Q: The target is a thiol-disulfide isomerase from Cyanophyceae: MSIFDRKSQPPSSHQSPNQEVLDYLAKQEMETYVLRLYVASNSLRSMRAIQRIQKLCEERLPGRYELEIVDIYQDPERLEQDQVFAVPTLIKQLPPPLQRLIGDMTDMDKLISCLDI

The starting minibinder is: MKGEEFLKELEELMKEYFVVTLSDAGDEEISEEERKELDEIVEKYGGKKFKSKFNGYGFEDVEVPSLIIVIPKKYEEEVLKIILQ

Modelled complex:
Amino acid sequence: MSIFDRKSQPPSSHQSPNQEVLDYLAKQEMETYVLRLYVASNSLRSMRAIQRIQKLCEERLPGRYELEIVDIYQDPERLEQDQVFAVPTLIKQLPPPLQRLIGDMTDMDKLISCLDI
Amino acid sequence: MKGEEFLKELEELMKEYFVVTLSDAGDEEISEEERKELDEIVEKYGGKKFKSKFNGYGFEDVEVPSLIIVIPKKYEEEVLKIILQ
């Protein structure tokens, strides 16, 4: 038996193949990003932030994010409840740590760095 | 005018016009480029621009420098394409 013949070794897991797939799926679910973007729907900066964040999520987090758009004109109580003092504001709820970013989301390198994506 | 009254008047305007707002937000003051963008849209589509000290978000009596433009609603899709390039 040698380290040079990896094809003759059993699968890397001694568990059933179903368990290996289930473990993979559970890990994927735990890495899902939960994001909220607080906007004012007629604000220039908010409209741009929505487009930019949607694009960023599809490019960097395909199938791994949930994004909620919170329009303060439709749900004004959310500002006080979530302690949002400016729009647009992006909040990363998951994964920890919680991050808040204010602005029109033009600096993609800052977004990627701050959100750790 | 209170923020709730401003928001209600804004909603009524949006029934007949495409309305775009732009406000200072913390350290992000309205830029000259943003001002020029709104001016160009207003001129191209026959709109009007207003200055306001109240942008309608937040329900405190806090004045925030704001620009509001109104455009005939028939041009909404064209203006959105320009804004969202």

A: Every structure and binding effect described here is predicted by computation, not measured.

Q: What does the swap Glu34Ile, in the binder's second helix, do?

A: It scores far below the starting design, which remains the template, the best design so far and the base for new swaps. Glu34 forms a salt bridge with target Arg45, despite lying near the like-charged target Asp104. With isoleucine, the binder cannot be placed reliably, suggesting that the bridge outweighs that repulsion.

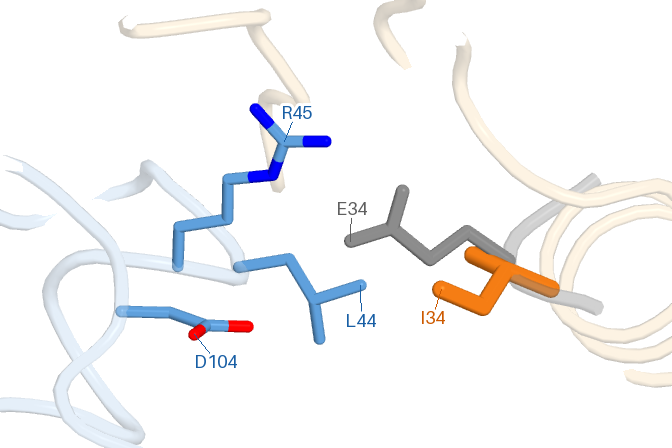
Glu34Ile overlaid on the earlier pose, with the old side chain gray, the new one orange, and target Leu44, Arg45 and Asp104 blue. In every panel, a dashed line is a polar contact in that particular model; the text counts only contacts that most of the models share.

Q: How about Ser23Asp in the first strand, with Glu28Ile and Tyr57Trp in loops?

A: This step scores above the template and replaces it. Positions 23 and 28 keep their backbone hydrogen bonds to target Arg45, while Ile28 removes a negative charge near target Asp104 and rests against Gly103. Trp57 retains tyrosine's contacts with target Ile72 and Val87 and adds Phe85 and Ala86. Less repulsion and broader nonpolar contact may both help, but no single swap can take the credit.

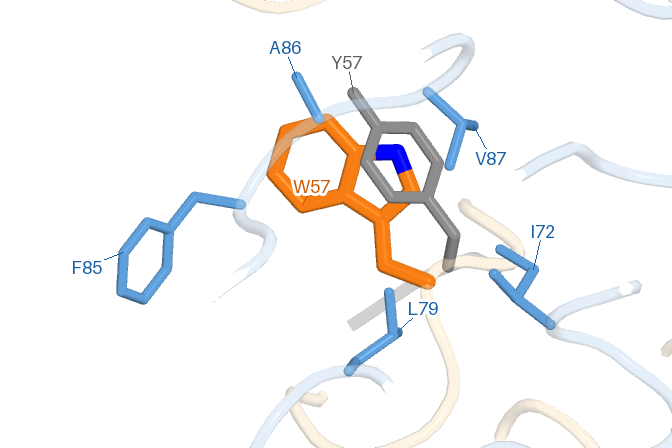
Tyr57Trp with target Ile72, Leu79, Phe85, Ala86 and Val87.

Q: What comes of Asp23Phe, the loop swap Glu29Asp, and Ile83Tyr in the third helix?

A: Together they score far below the template. Asp23 and Glu29 make backbone hydrogen bonds with target Arg45, while Ile83 lies against target Leu44 and has a backbone hydrogen bond to Arg48. No dependable arrangement emerges for the variant, perhaps because the new rings crowd this target helix.

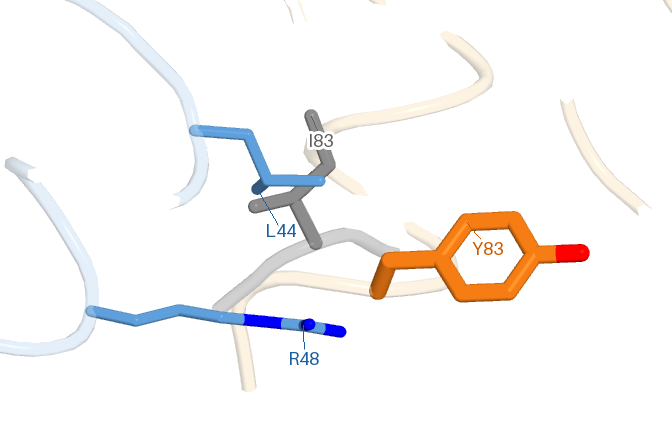
Ile83Tyr beside target Leu44 and Arg48.

Q: And Leu10Phe in the first helix, with Ile28Asn and Glu34Arg?

A: That combination scores far below the template, and its placement is uncertain. Leu10 only grazes target Asn42, but Ile28 sits against target Gly103 and Glu34 pairs with target Arg45. Putting a positive charge opposite that arginine is a plausible cause, though it is not tested alone.

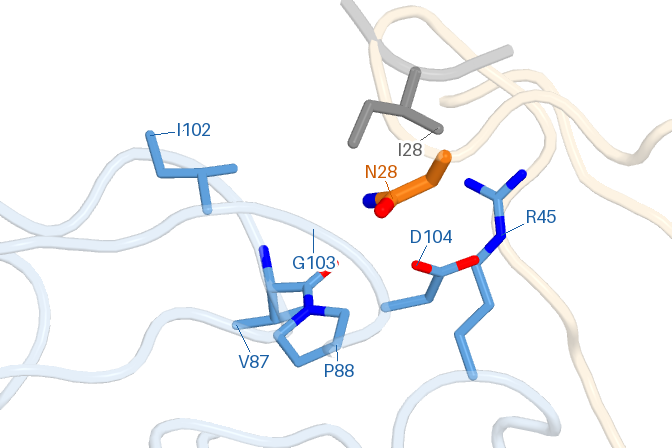
Ile28Asn overlaid on the earlier pose, near target Arg45, Gly103 and Asp104.

Q: What does Ile83Gln do by itself?

A: It scores far below the template. Isoleucine offers a nonpolar partner to target Leu44, whereas the glutamine variant has no convincing docked structure. A polar amide probably suits that greasy contact poorly.

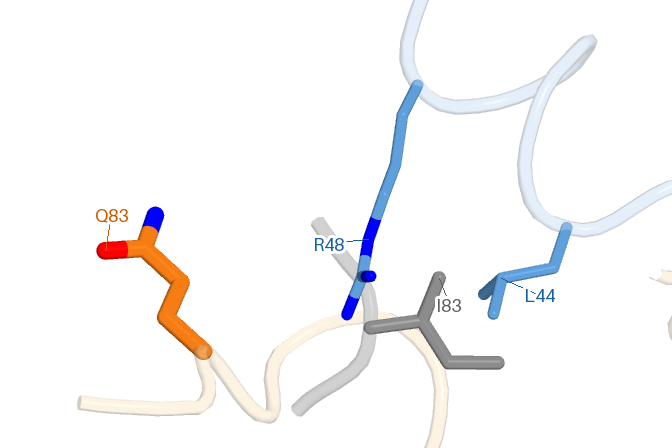
Ile83Gln on the earlier pose, with target Leu44 and Arg48.

Q: Suppose the loop swap Ser31Gly comes with Glu34Pro and Ile83Val?

A: The design scores far below the template, with no trustworthy fit to the target. Ser31 only brushes target Arg45, but Glu34 supplies the salt bridge to it, and Ile83 meets target Leu44. Proline removes the charge and may also disrupt the second helix, while glycine may loosen the loop.

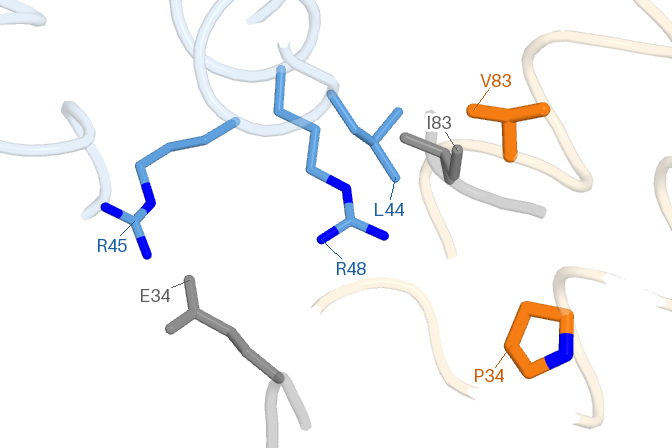
Ile83Val and Glu34Pro with target Leu44, Arg45 and Arg48.

Q: What about Glu4Lys and Leu10Ile in the first helix, plus Lys51Tyr in the second strand?

A: These score above the template, and all three are carried forward. Positions 4 and 51 have no lasting target contact before or after, and Ile10 adds a faint touch on target Tyr73 to the one on Asn42. Nearby, binder Leu7 gains contact with target Ile72, and binder Glu11 and Met14 with target Tyr73. Binder Val19 and Ile28 lose backbone hydrogen bonds, and Val20 leaves target Met47. The first helix may sit better, but the responsible swap is unclear.

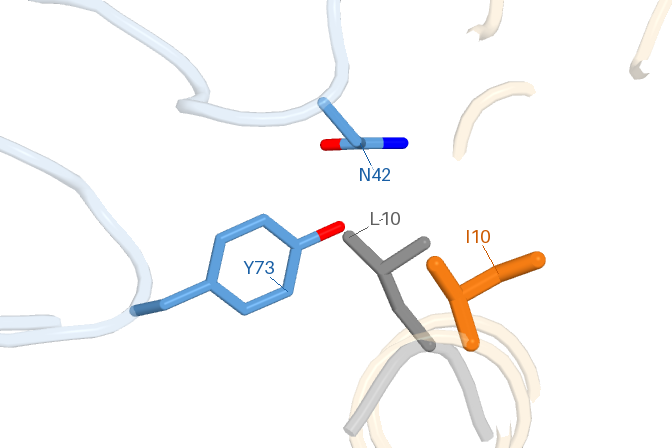
Leu10Ile with target Asn42 and Tyr73, the old binder overlaid on the new pose.

Q: How does Val19Leu in the first strand fare alongside Ala25Gly and Phe59Leu in loops?

A: The trio scores far below the template and has no well-defined position on the target. Val19 and Ala25 make only glancing contacts, whereas Phe59 leans on target Phe85 and Ala86. Losing its ring could matter, as could a more flexible loop.

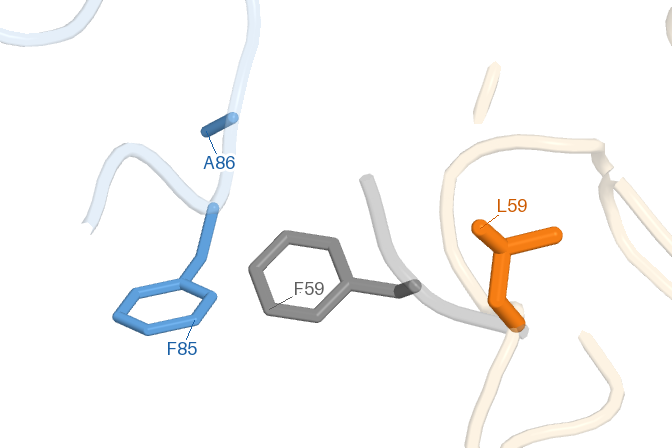
Phe59Leu on the earlier pose, with target Phe85 and Ala86.

Q: What happens with Glu11Asn in the first helix, Glu34Leu and Phe59Val?

A: This step scores far below the template. Asn11 still meets target Tyr73, but Leu34 trades the salt bridge for light touches on target Leu44 and Arg48, and Val59 hardly reaches target Phe85. Binder Asp23 switches from a backbone hydrogen bond to a salt bridge with target Arg45. That apparently cannot compensate, especially as binder Val20 and Leu22 also lose packing.

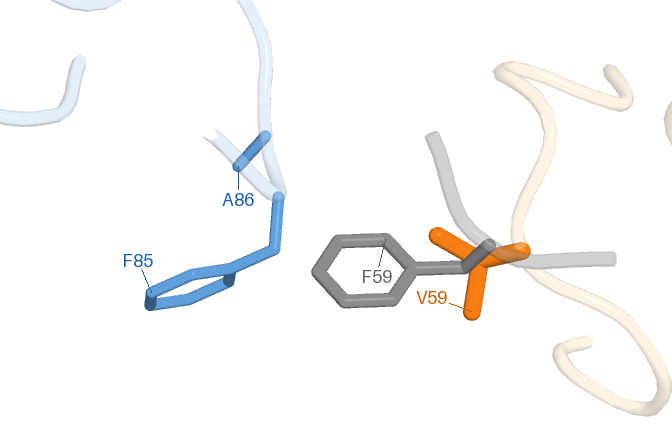
Phe59Val beside target Phe85 and Ala86.

Q: And Val79Lys alone, in the third helix?

A: It scores far below the template, leaving the complex unresolved. Val79 has no persistent target contact, so contacts do not explain this. A charge here might disturb the binder's own fold.

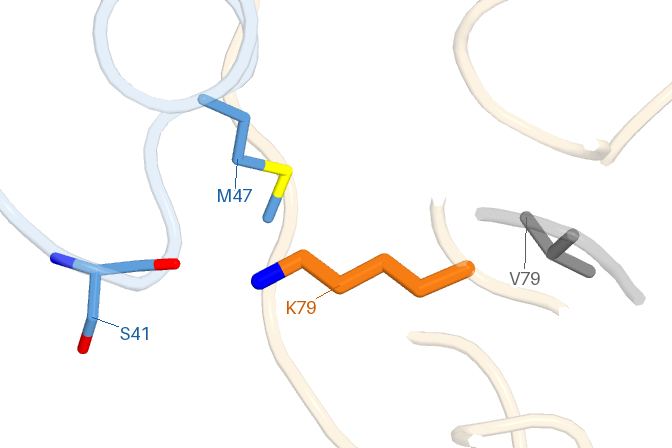
Val79Lys on the earlier pose, with target Ser41 and Met47.

Q: What is the effect of Ile83Lys?

A: Lysine scores far below the template and gives no reliable placement. It puts a positive charge where isoleucine meets target Leu44, close to target Arg48. As with glutamine, the likely lesson is that this spot needs a nonpolar side chain.

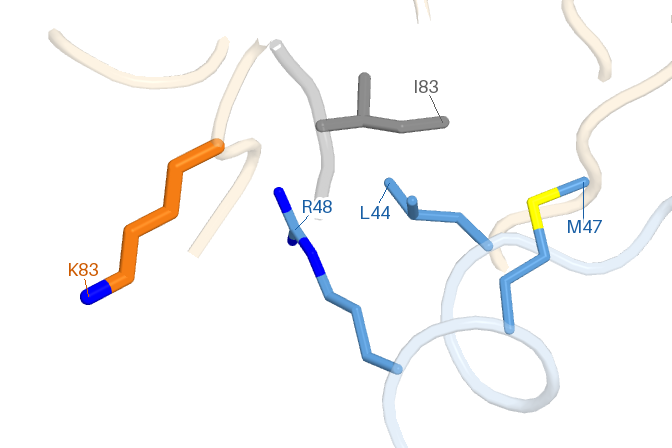
Ile83Lys on the earlier pose, with target Leu44, Met47 and Arg48.

Q: How about Val20Tyr, in the first strand?

A: The variant scores far below the template. Valine nestles against target Leu44, and with tyrosine the docking becomes uncertain. The ring may be too large next to binder Thr21, whose backbone pairs with the target's.

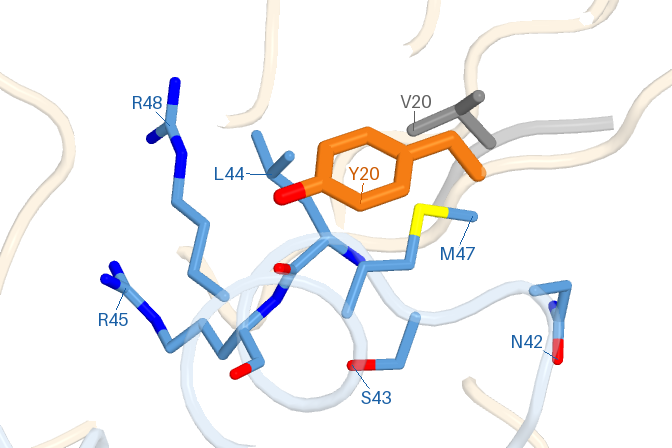
Val20Tyr on the earlier pose, among target residues including Asn42, Leu44 and Met47.

Q: What if Val19Ser and Leu22Val, both in that strand, join Phe59Val?

A: They score far below the template, without a credible bound arrangement. Val19 only skims target Asn42 and Met47, but Leu22 presses on target Leu44 and Arg45, and Phe59 on target Phe85 and Ala86. Shorter side chains may leave both patches underfilled.

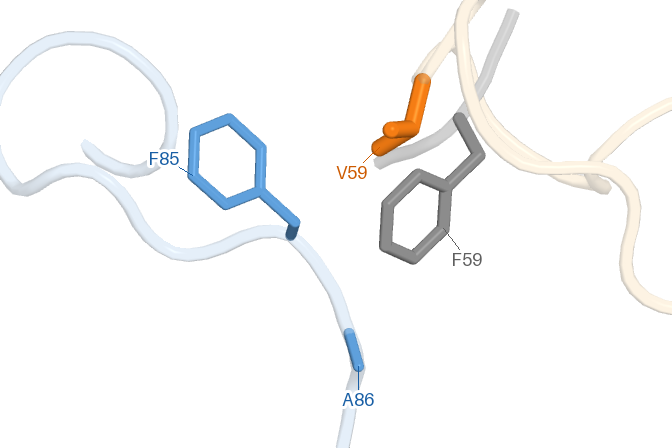
Phe59Val on the earlier pose, with target Phe85 and Ala86.

Q: Where do Ala25Leu, Trp57Glu and the third-helix swap Glu76Lys leave the design?

A: It scores below the template. Glu57 gives up tryptophan's contacts with target Ile72 and Val87, a nonpolar patch ill suited to a carboxylate. Position 25 still touches the target only lightly, and 76 makes no stable contact either way. Other contacts shift in both directions, so the lost ring is a likely but unproven cause.

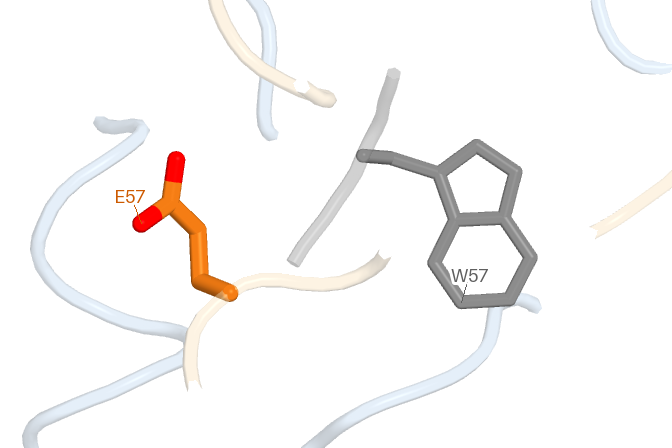
Trp57Glu, with the old binder overlaid on the new pose and no target residue close enough to draw.

Q: What does Leu22Gly do alone?

A: It scores far below the template. Leucine's contacts with target Leu44 and Arg45 vanish, and binder Thr21 loses a hydrogen bond to target Asn42. Gains at binder Val19, Val20 and Glu34 do not make up the difference. Glycine probably leaves a gap and makes the strand floppier.

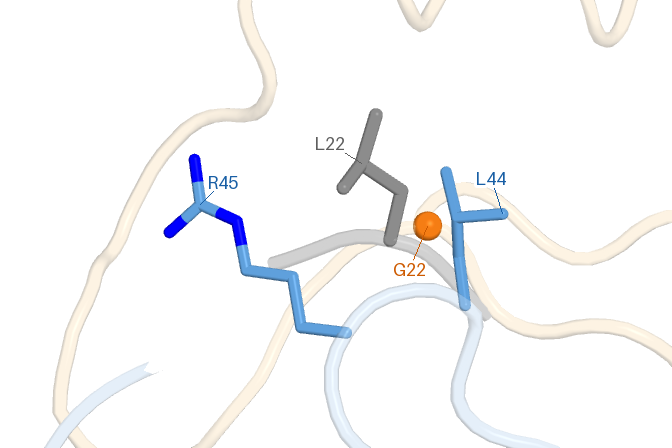
Leu22Gly with target Leu44 and Arg45.

Q: And Val42Ala, in the binder's second helix?

A: This swap scores above the template and is kept. Neither side chain makes sustained contact with the target, so the effect seems indirect. Binder Ala25 and Ile28 settle against target Gly103, and Ile28 regains its backbone hydrogen bond to target Arg45, while binder Met14, Phe18 and Thr21 lose some contact. The smaller residue may let the loop shift.

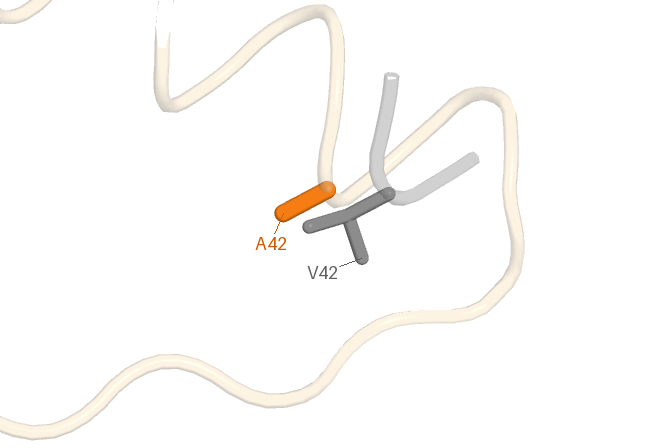
Val42Ala, with no target residue near enough to show.

Q: What about Phe6Tyr, in the first helix?

A: It scores about level with the template, which stays unchanged. Neither ring engages the target consistently, so the added hydroxyl seems to offer little. Binder Ile28 loses contact with target Asp104 at no evident cost.

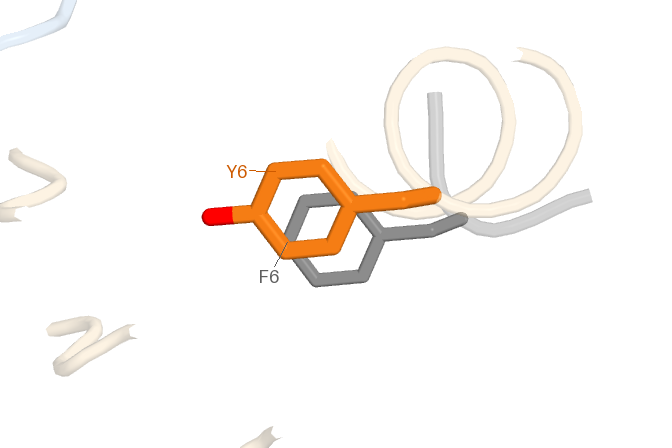
Phe6Tyr, with no target residue within drawing range.

Q: How do Glu11Ala, Glu29His and Ile83Val fare together?

A: They score far below the template. Ala11 keeps only a trace of the contact with target Tyr73, although His29 retains the backbone hydrogen bond to target Arg45 and Val83 still meets target Leu44 and Arg48. Elsewhere, binder Val20 leaves target Leu44, and binder Ile28 loses its bond to target Arg45. Small losses may add up, but the contacts do not fully explain so large a drop.

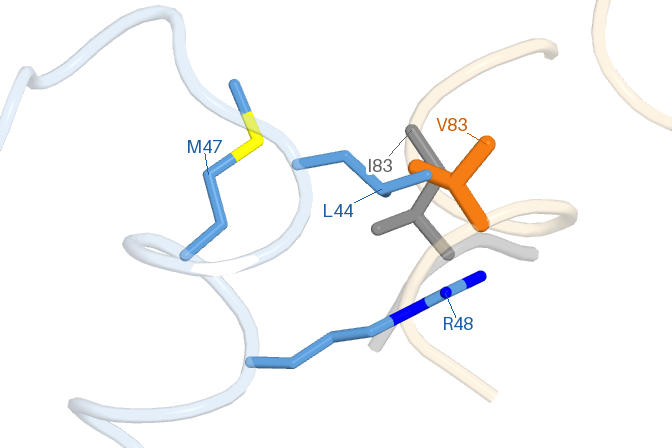
Ile83Val with target Leu44, Met47 and Arg48.

Q: Which design is best overall?

A: The one carrying Glu4Lys, Leu10Ile, Ser23Asp, Glu28Ile, Val42Ala, Lys51Tyr and Tyr57Trp. It scores far above the start, and its interface is predicted with confidence.

Its sequence is: MKGKEFLKEIEELMKEYFVVTLDDAGDIEISEEERKELDEIAEKYGGKKFYSKFNGWGFEDVEVPSLIIVIPKKYEEEVLKIILQ

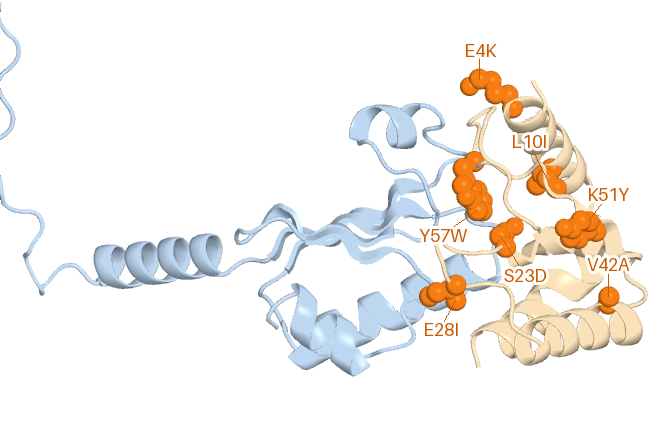
The whole final complex, with the target pale blue, the binder pale orange and side chains that differ from the start as orange spheres.

Q: What does this target want from a binder?

A: The predictions favor a binder that surrounds target Leu44 with aliphatic side chains, here Val20, Leu22 and Ile83, while Thr21 pairs its backbone with target Asn42 and Leu44. They also favor acidic partners for the target's arginines, Glu34 for Arg45 and Glu37 for Arg48, though only the former is tested.

Around that center, the preferred design has aromatic Trp57 on target Ile72 and Val87, aromatic Phe59 on target Phe85, nonpolar Ile28 by target Gly103 and Asp104, and its first helix against target Tyr73. Support for these choices comes from combined swaps, so it is less direct.

The predictions argue against removing the acid at binder position 34, putting polar or charged residues at 83, adding a bulky ring at 20, or stripping the side chain from 22. Positions without direct contacts need care too: alanine is favored over valine at 42, while lysine at 79 is best avoided.